# Designing a minibinder for a Zn-ribbon OB-fold protein

The target is a Zn-ribbon domain-containing OB-fold protein from Chloroflexota.

Target sequence: MTQEKEVELLTVQDKWEIPYAYSAGETVSKFLVELRDNARILATKCPKCQQILLPPRSFCATCFVSLKDQWVEIEPVGELVTYSICTEAIPGAPKPPYVVAFVTLGGSSTPMAQFLEGLDLSDIDKVAKELKVCMPVKAVFKDKAERKGSILDFHIELVK

Starting binder: DERKKLEKKFEKIAEIILKAEEKGSKKPKKLFKFLRKFLKSIKKNTKDPKIVVAMFTNFVFLILEMIKEKK

Predicted structure:
């Protein structure tokens, strides 16, 4: 049946090595569980090159070392790197228009993507003039009862 | 040459995302336009191909998690 094949395909994709959304191993599972249970953002830090990888990785591809025990907690504040105002409907995403931001949280070495909320999107030209690189941002978590162990357990807001 | 390798890697990632989207009956062209818009936004921010790959891959992670939550 088509639904059975779709479920099987999603399971196989979770195990396939998409470049940085690796198989759902222990590293990604711990990251998501800590979002759900404790509203904590974890990353892994390479002891050799000192890169702080967010979302966390189980190995450093530059140094070829394991990072499985190299957890660091990321402060839920940071800076806006860039953004895009999106008009395309994507399953699971907010209703258009919405903003996806790249942010560096807690001094992480790689910008992460996440929805930027708290903006008045009725005037997207005004939004485009107000958003600037380097603006301070914060991660805002859903209430615990609403968290599902997903990167969508939090979103980004500007710090005023 | 590194630019061409990066573009090929993005094409493979886009194919994986498009295969996951097909289960939701969405047309691949909308997702492809969305990815291109984001890639252009990333390239405006940085010319370093390692950073471009990292940012786009982190965006793909967000998209895949959204698709999983749709059910």
């Amino acid at each position: 049946m088509t639904q059975e094949k779709e479920v099987e395909l999603l399971t196989v994709q979770d195990k396939w090595e998409i470049p940085y959304a690796y198989s759902a191993g222990e590293t990604v599972s711990k990251f998501l569980v800590e979002l759900r249970d404790n509203a904590r953002i974890l990353a892994t830090k390479c002891p050799k090159c000192q890169q702080i990888l967010l979302p966390p990785r189980s190995f450093c591809a530059t140094c070829f070392v394991s990072l499985k025990d190299q957890w660091v907690e990321i402060e839920p504040v940071g800076e806006l790197v860039t953004y895009s105002i999106c008009t395309e409907a994507i399953p699971g995403a907010p209703k258009p228009p919405y903003v996806v931001a790249f942010v560096t949280l807690g001094g992480s070495s790689t910008p992460m993507a996440q929805f930027l909320e708290g903006l008045d999107l009725s005037d997207i030209d005004k939004v485009a003039k107000e958003l600037k690189v380097c603006m301070p941002v914060k991660a805002v978590f859903k209430d615990k009862a609403e968290r599902k162990g997903s990167i969508l357990d939090f979103h980004i807001e500007l710090v005023k | 040459d590194e630019r061409k390798k990066l573009e090929k890697k993005f094409e493979k990632i886009a194919e994986i995302i498009l295969k996951a989207e097909e289960k939701g009956s969405k047309k691949p062209k909308k997702l492809f336009k969305f990815l291109r818009k984001f890639l252009k936004s990333i390239k405006k921010n940085t010319k370093d191909p390692k950073i471009v790959v990292a940012m786009f891959t982190n965006f793909v992670f967000l998209i895949l998690e959204m698709i999983k939550e749709k059910k």

All structures and binding effects here are model predictions, and experiments might show something different.

## Binder helix 3 and its surroundings

The first candidate, K23M + A54S, is predicted to bind about as well as the starting design, which remains the reference. Binder position 23 lies in a loop and makes no lasting target contact as either lysine or methionine. On helix 3, A54 rests against the target's T110, whereas serine only grazes it, suggesting that this small contact matters little.

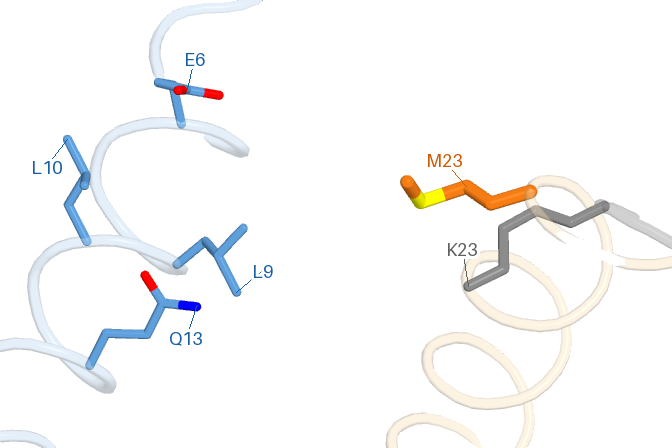
K23M near target residues L9, L10 and Q13, with the old side chain in gray, the new one in orange and the target's residues in blue. These views use one predicted model apiece and draw its polar contacts as dashes; the discussion ignores those that don't recur across predictions.

F38H + L62K + E69D underperforms in silico, and the model cannot place this binder reliably. In the reference, the binder's F38 covers target S84, C86, V100 and F102, L62 lies against target A113, Q114 and F115, and E69 hydrogen-bonds to target S150. Putting a charge into the largely nonpolar site at 62 is a plausible cause, though the changes cannot be separated.

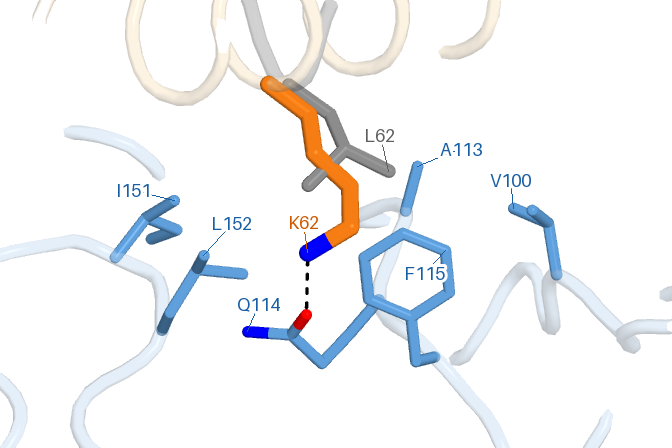
L62K among target residues V100, A113, F115, I151 and L152.

With T57A + K68R, the modelled interaction is essentially unchanged, so neither is kept. Neither original helix 3 residue engages the target steadily. Alanine adds nothing, and the arginine just brushes target L32 and G149.

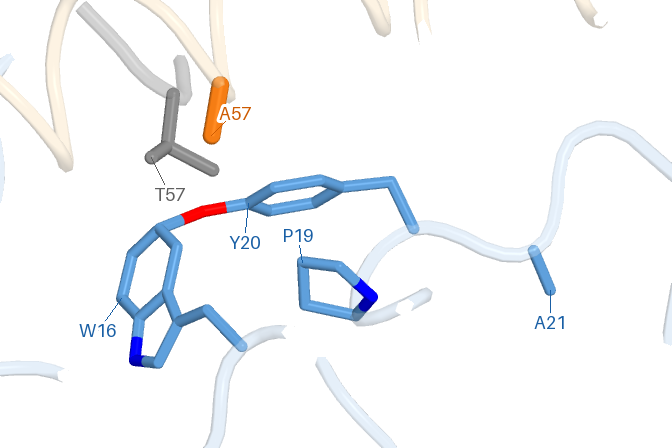
T57A with target residues W16, P19, Y20 and A21.

T57D + M66L is predicted to bind far better and becomes the reference. The aspartate brings a negative charge near the target's R57, although they meet only lightly here. Leucine gives up methionine's contact with target I90 but still fits against G92, A93, F115 and L152, and its less flexible side chain may suit that hydrophobic pocket. The binder also resettles, bringing helix 2 against target T82, S84 and V133. Either change could be responsible.

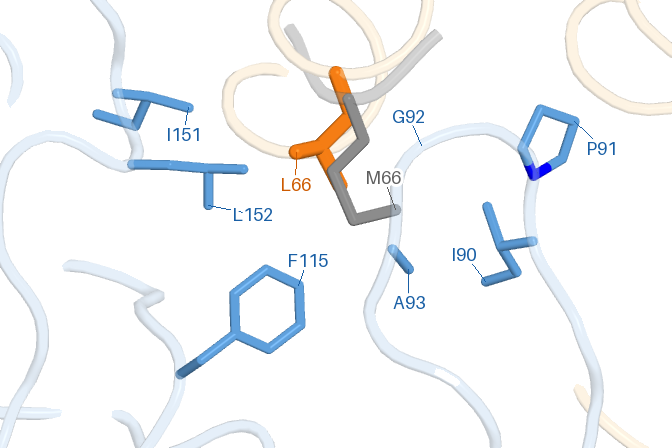
M66L with target residues I90, G92, A93, F115 and L152.

## Helix 1 and the hydrophobic face of helix 3

The modelled interaction gets weaker with I16Y + L66I, and both are dropped. On binder helix 1, I16 has no lasting contact in the reference, while tyrosine reaches target L10. Isoleucine at 66 has the same neighbours as leucine, but the binder's E69 loses a hydrogen bond to the backbone of target I151. Branching close to the backbone may suit this helical site less well.

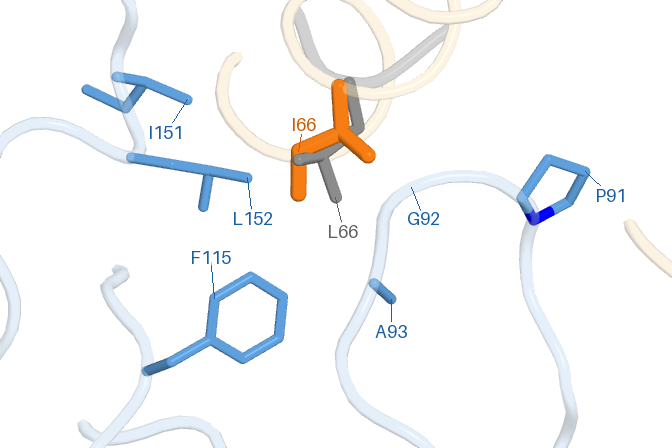
L66I beside target residues G92, A93, F115 and L152.

I16E + F59L also underperforms the reference in silico. The glutamate finds target W16. The binder's F59 had lain against target V100 and F102; leucine keeps F102 but trades V100 for A113, and helix 2 loses its contact with target S84. An aromatic ring may fill this patch on the target's strands more completely.

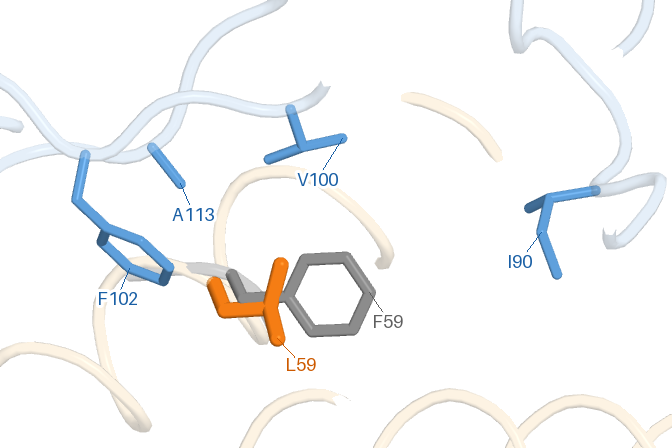
F59L with target residues V100, F102 and A113.

I13E + I16E + I17V is predicted to be severely damaging. Of these helix 1 residues, only I17 reached the target, skimming P91, and none of the replacements makes a steady contact. The binder moves and helix 2 loses contacts with target T82 and S84, although binder D57 gains a salt bridge to target R57. Local contacts explain little here; losing hydrophobic side chains may disturb the binder's own helical bundle.

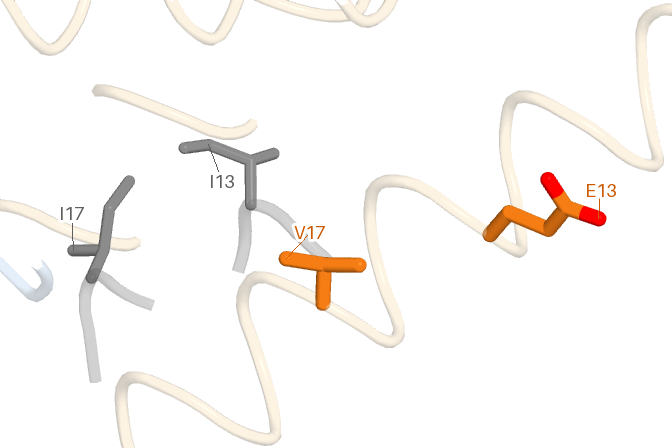
I17V and I13E, with the old binder superimposed on the new pose and no target residue near enough to be drawn.

K12R + N58D + F59L is predicted to bind far worse, with no dependable docking arrangement. Binder K12 was clear of the target, but N58 hydrogen-bonded to target R57 and the backbone of P111. Aspartate cannot donate a hydrogen bond as the asparagine amide does, which may compound the loss of the ring at 59.

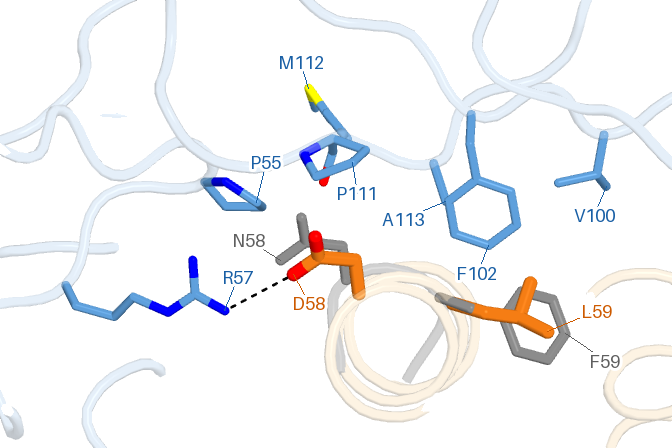
N58D and F59L with target residues P55, R57, V100, F102 and P111.

## The target's strand edge and flanking loops

I16E + S41D outperforms the reference in silico and replaces it. Binder position 16 stays away from the target. On helix 2, S41 simply touched target S84, whereas D41 hydrogen-bonds to it and also makes a backbone-mediated bond with target T82. Nearby, binder K37 gains a bond to the backbone of target I85. This polar network is the likelier source of the gain, since I16E also appeared in two weaker candidates.

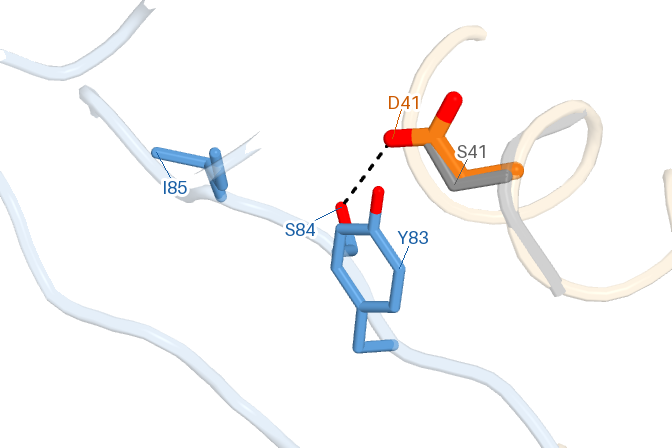
S41D alongside target residues Y83, S84 and I85.

Next, A20V + E21A + K70M is predicted to bind worse and is set aside. The binder's A20 and E21 both sat against P91 in a target loop; valine loses that contact and alanine retains only a trace. Methionine at the end of helix 3 meets target P91 and G92 more closely than lysine did, apparently without compensating.

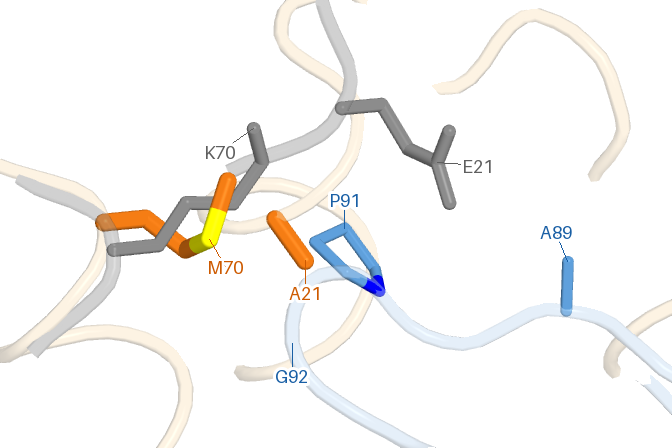
K70M and E21A around target residues A89, P91 and G92.

A54D + E69N is predicted to be tolerated, without displacing the reference. Aspartate loosens the contact with target T110, much as serine did. Asparagine keeps the glutamate's hydrogen bond to target S150 but loses the one to the I151 backbone. Both binder positions seem forgiving.

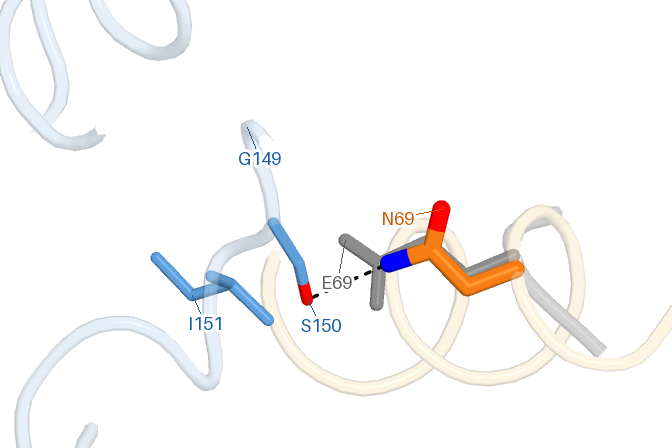
E69N next to target residues G149, S150 and I151.

## Along the length of helix 3

D57W + F61D + L62V makes the modelled interaction much weaker. In the current reference, binder D57 forms a salt bridge with target R57, which tryptophan abandons. Binder F61 had nestled among target V28, F31 and P55; aspartate leaves this hydrophobic pocket and only brushes A21, Y22 and I151 as the binder shifts. Valine at 62 retains leucine's partners, so the lost ring and charge pair are the more obvious suspects.

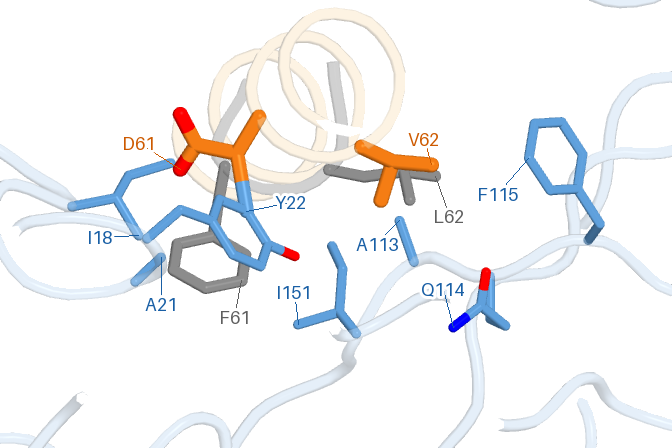
L62V and F61D with target residues A21, Y22, A113, F115 and I151.

The candidate carrying F59M + K70E underperforms in silico. Methionine preserves the ring's contacts with target V100 and F102 and adds A113, while glutamate moves closer than lysine to target P91 and G92. However, binder I17 and A20 let go of target I90 and P91. More contacts at the changed sites need not mean a better overall fit.

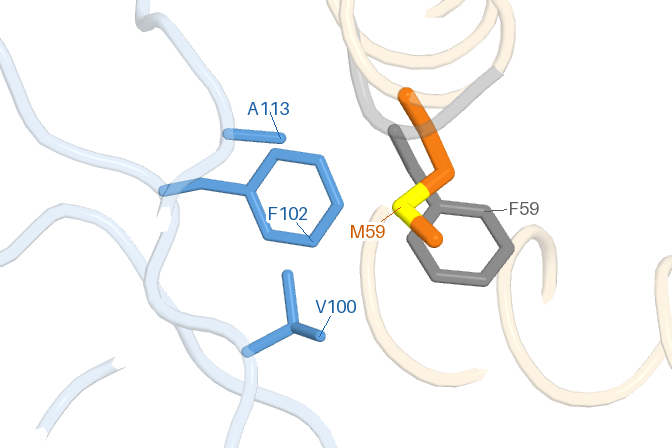
F59M facing target residues V100, F102 and A113.

K30E + E65R + E69T leaves predicted binding about level, and the reference stands. Binder position 30 only skims target E88 with either charge. Arginine at 65 keeps the contact with target I151 and extends to V28, while threonine at 69 gives up the bonds to target S150 and I151. Those bonds appear dispensable, unless the arginine offsets their loss.

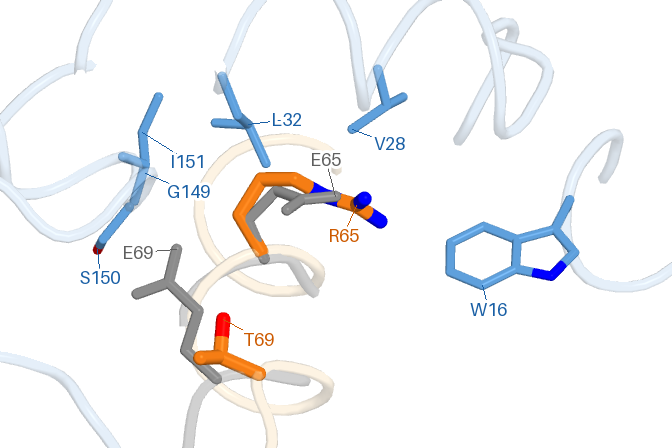
E65R and E69T near target residues V28, S150 and I151.

N58V + L62S is predicted to be very damaging, and the model finds no convincing placement. Valine cannot reproduce the hydrogen bonds from binder N58 to target R57 and the L54 and P111 backbones. Serine is small and polar where L62 covered target A113, F115 and I151. Each change reverses the chemistry at a central site, so either could account for the result.

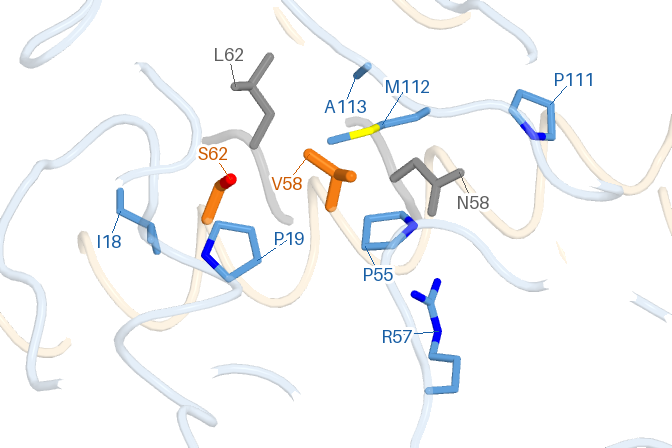
N58V and L62S with target residues P55, R57, P111 and A113.

## Helices 2 and 3 across the target's strands

N45K + I63Y weakens the modelled interaction. Binder N45 bonded to target T82 and touched V133, whereas lysine turns to Y83 and bonds to its backbone. Tyrosine keeps isoleucine's contact with target I90 and adds a bond to the P91 backbone. Yet the binder shifts and its I17 and A20 leave that loop, suggesting that the larger side chains displace existing contacts.

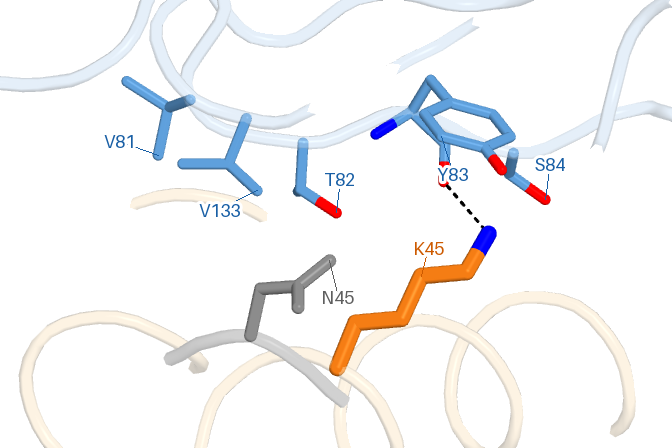
N45K with target residues T82, Y83 and V133.

F38Y + D41L underperforms by a wide margin in silico. Tyrosine still covers target S84, C86 and V100 but no longer meets F102. Leucine leans on target T82 and Y83 in place of the aspartate's hydrogen bonding to T82 and S84. Losing that polar anchor probably hurts, and the added hydroxyl at 38 may also fit poorly.

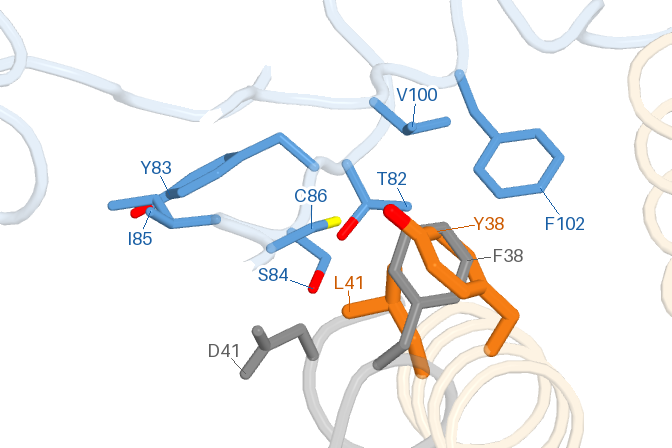
F38Y and D41L against target residues T82, Y83, S84, C86, V100 and F102.

For M55I + D57E, predicted binding is much worse. Isoleucine retains methionine's contacts with target F102 and P111 but does not reach T82. Glutamate preserves the negative charge, yet the salt bridge to target R57 fades to a glancing contact. Both replacements look conservative, so side-chain length and shape may matter here as much as chemical class.

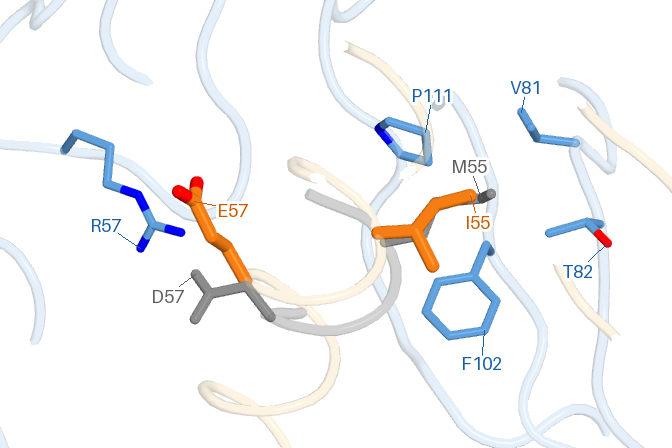
M55I and D57E with target residues R57, T82, F102 and P111.

L31V + F38V + A54M is predicted to be advantageous and becomes the reference. Binder position 31 loses a faint contact with target E88, and methionine at 54 rests on target T110 as alanine did. Valine at 38 only grazes target S84, C86 and F102, which the ring had covered. Meanwhile binder K37 gains a hydrogen bond to target S84, and N58 meets target M112. The smaller residue may let its neighbours settle, but the contacts do not clearly explain the gain.

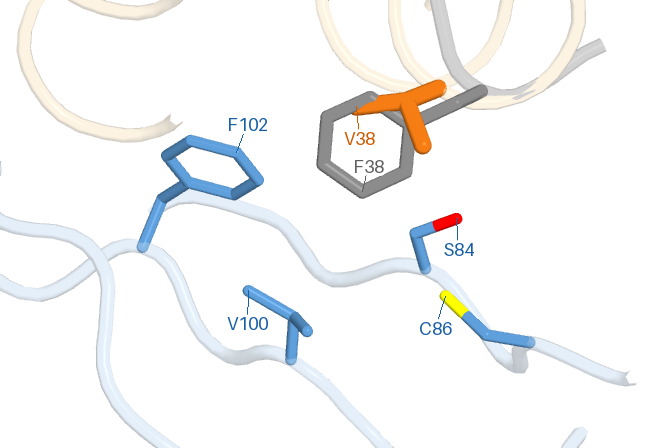
F38V with target residues S84, C86, V100 and F102.

## The assembled interface

The best design overall carries I16E + L31V + F38V + S41D + A54M + T57D + M66L. It is predicted to bind far better than the starting design, through a confidently modelled interface.

Final binder: DERKKLEKKFEKIAEEILKAEEKGSKKPKKVFKFLRKVLKDIKKNTKDPKIVVMMFDNFVFLILELIKEKK

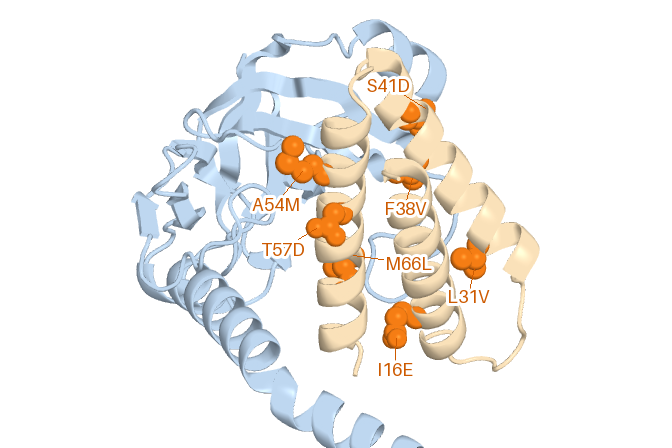
The final complex, with the target in pale blue, the binder in pale orange and side chains that differ from the start as orange spheres.

## What this target wants from a binder

Because every candidate combines changes, preferences at single positions are inferences. The predictions favor a hydrophobic face on binder helix 3: methionine at 55 against target F102 and P111, phenylalanine at 59 against V100 and F102, phenylalanine at 61 among V28, F31 and P55, and leucines at 62 and 66 around F115 and I151. Binder I17, A20, F34 and I63 add nonpolar cover for the target loop containing I90 and P91.

They also favor well-placed polar groups. Binder N58 bonds to target R57 and nearby backbone, and aspartate at 57 offers a short acidic side chain near that arginine. On helix 2, K37, D41 and N45 hydrogen-bond along the target strand from T82 to I85.

Binder positions 54, 65 and 69 appear more permissive, and position 38 can do without an aromatic ring, though candidates with histidine or tyrosine there fare poorly. The predictions argue against charged or polar residues at 61 and 62, replacing N58 or D41, and stripping several hydrophobic residues from helix 1 at once. Even conservative swaps at 55, 57, 59 and 66 call for caution, as does any new contact gained at the expense of established ones.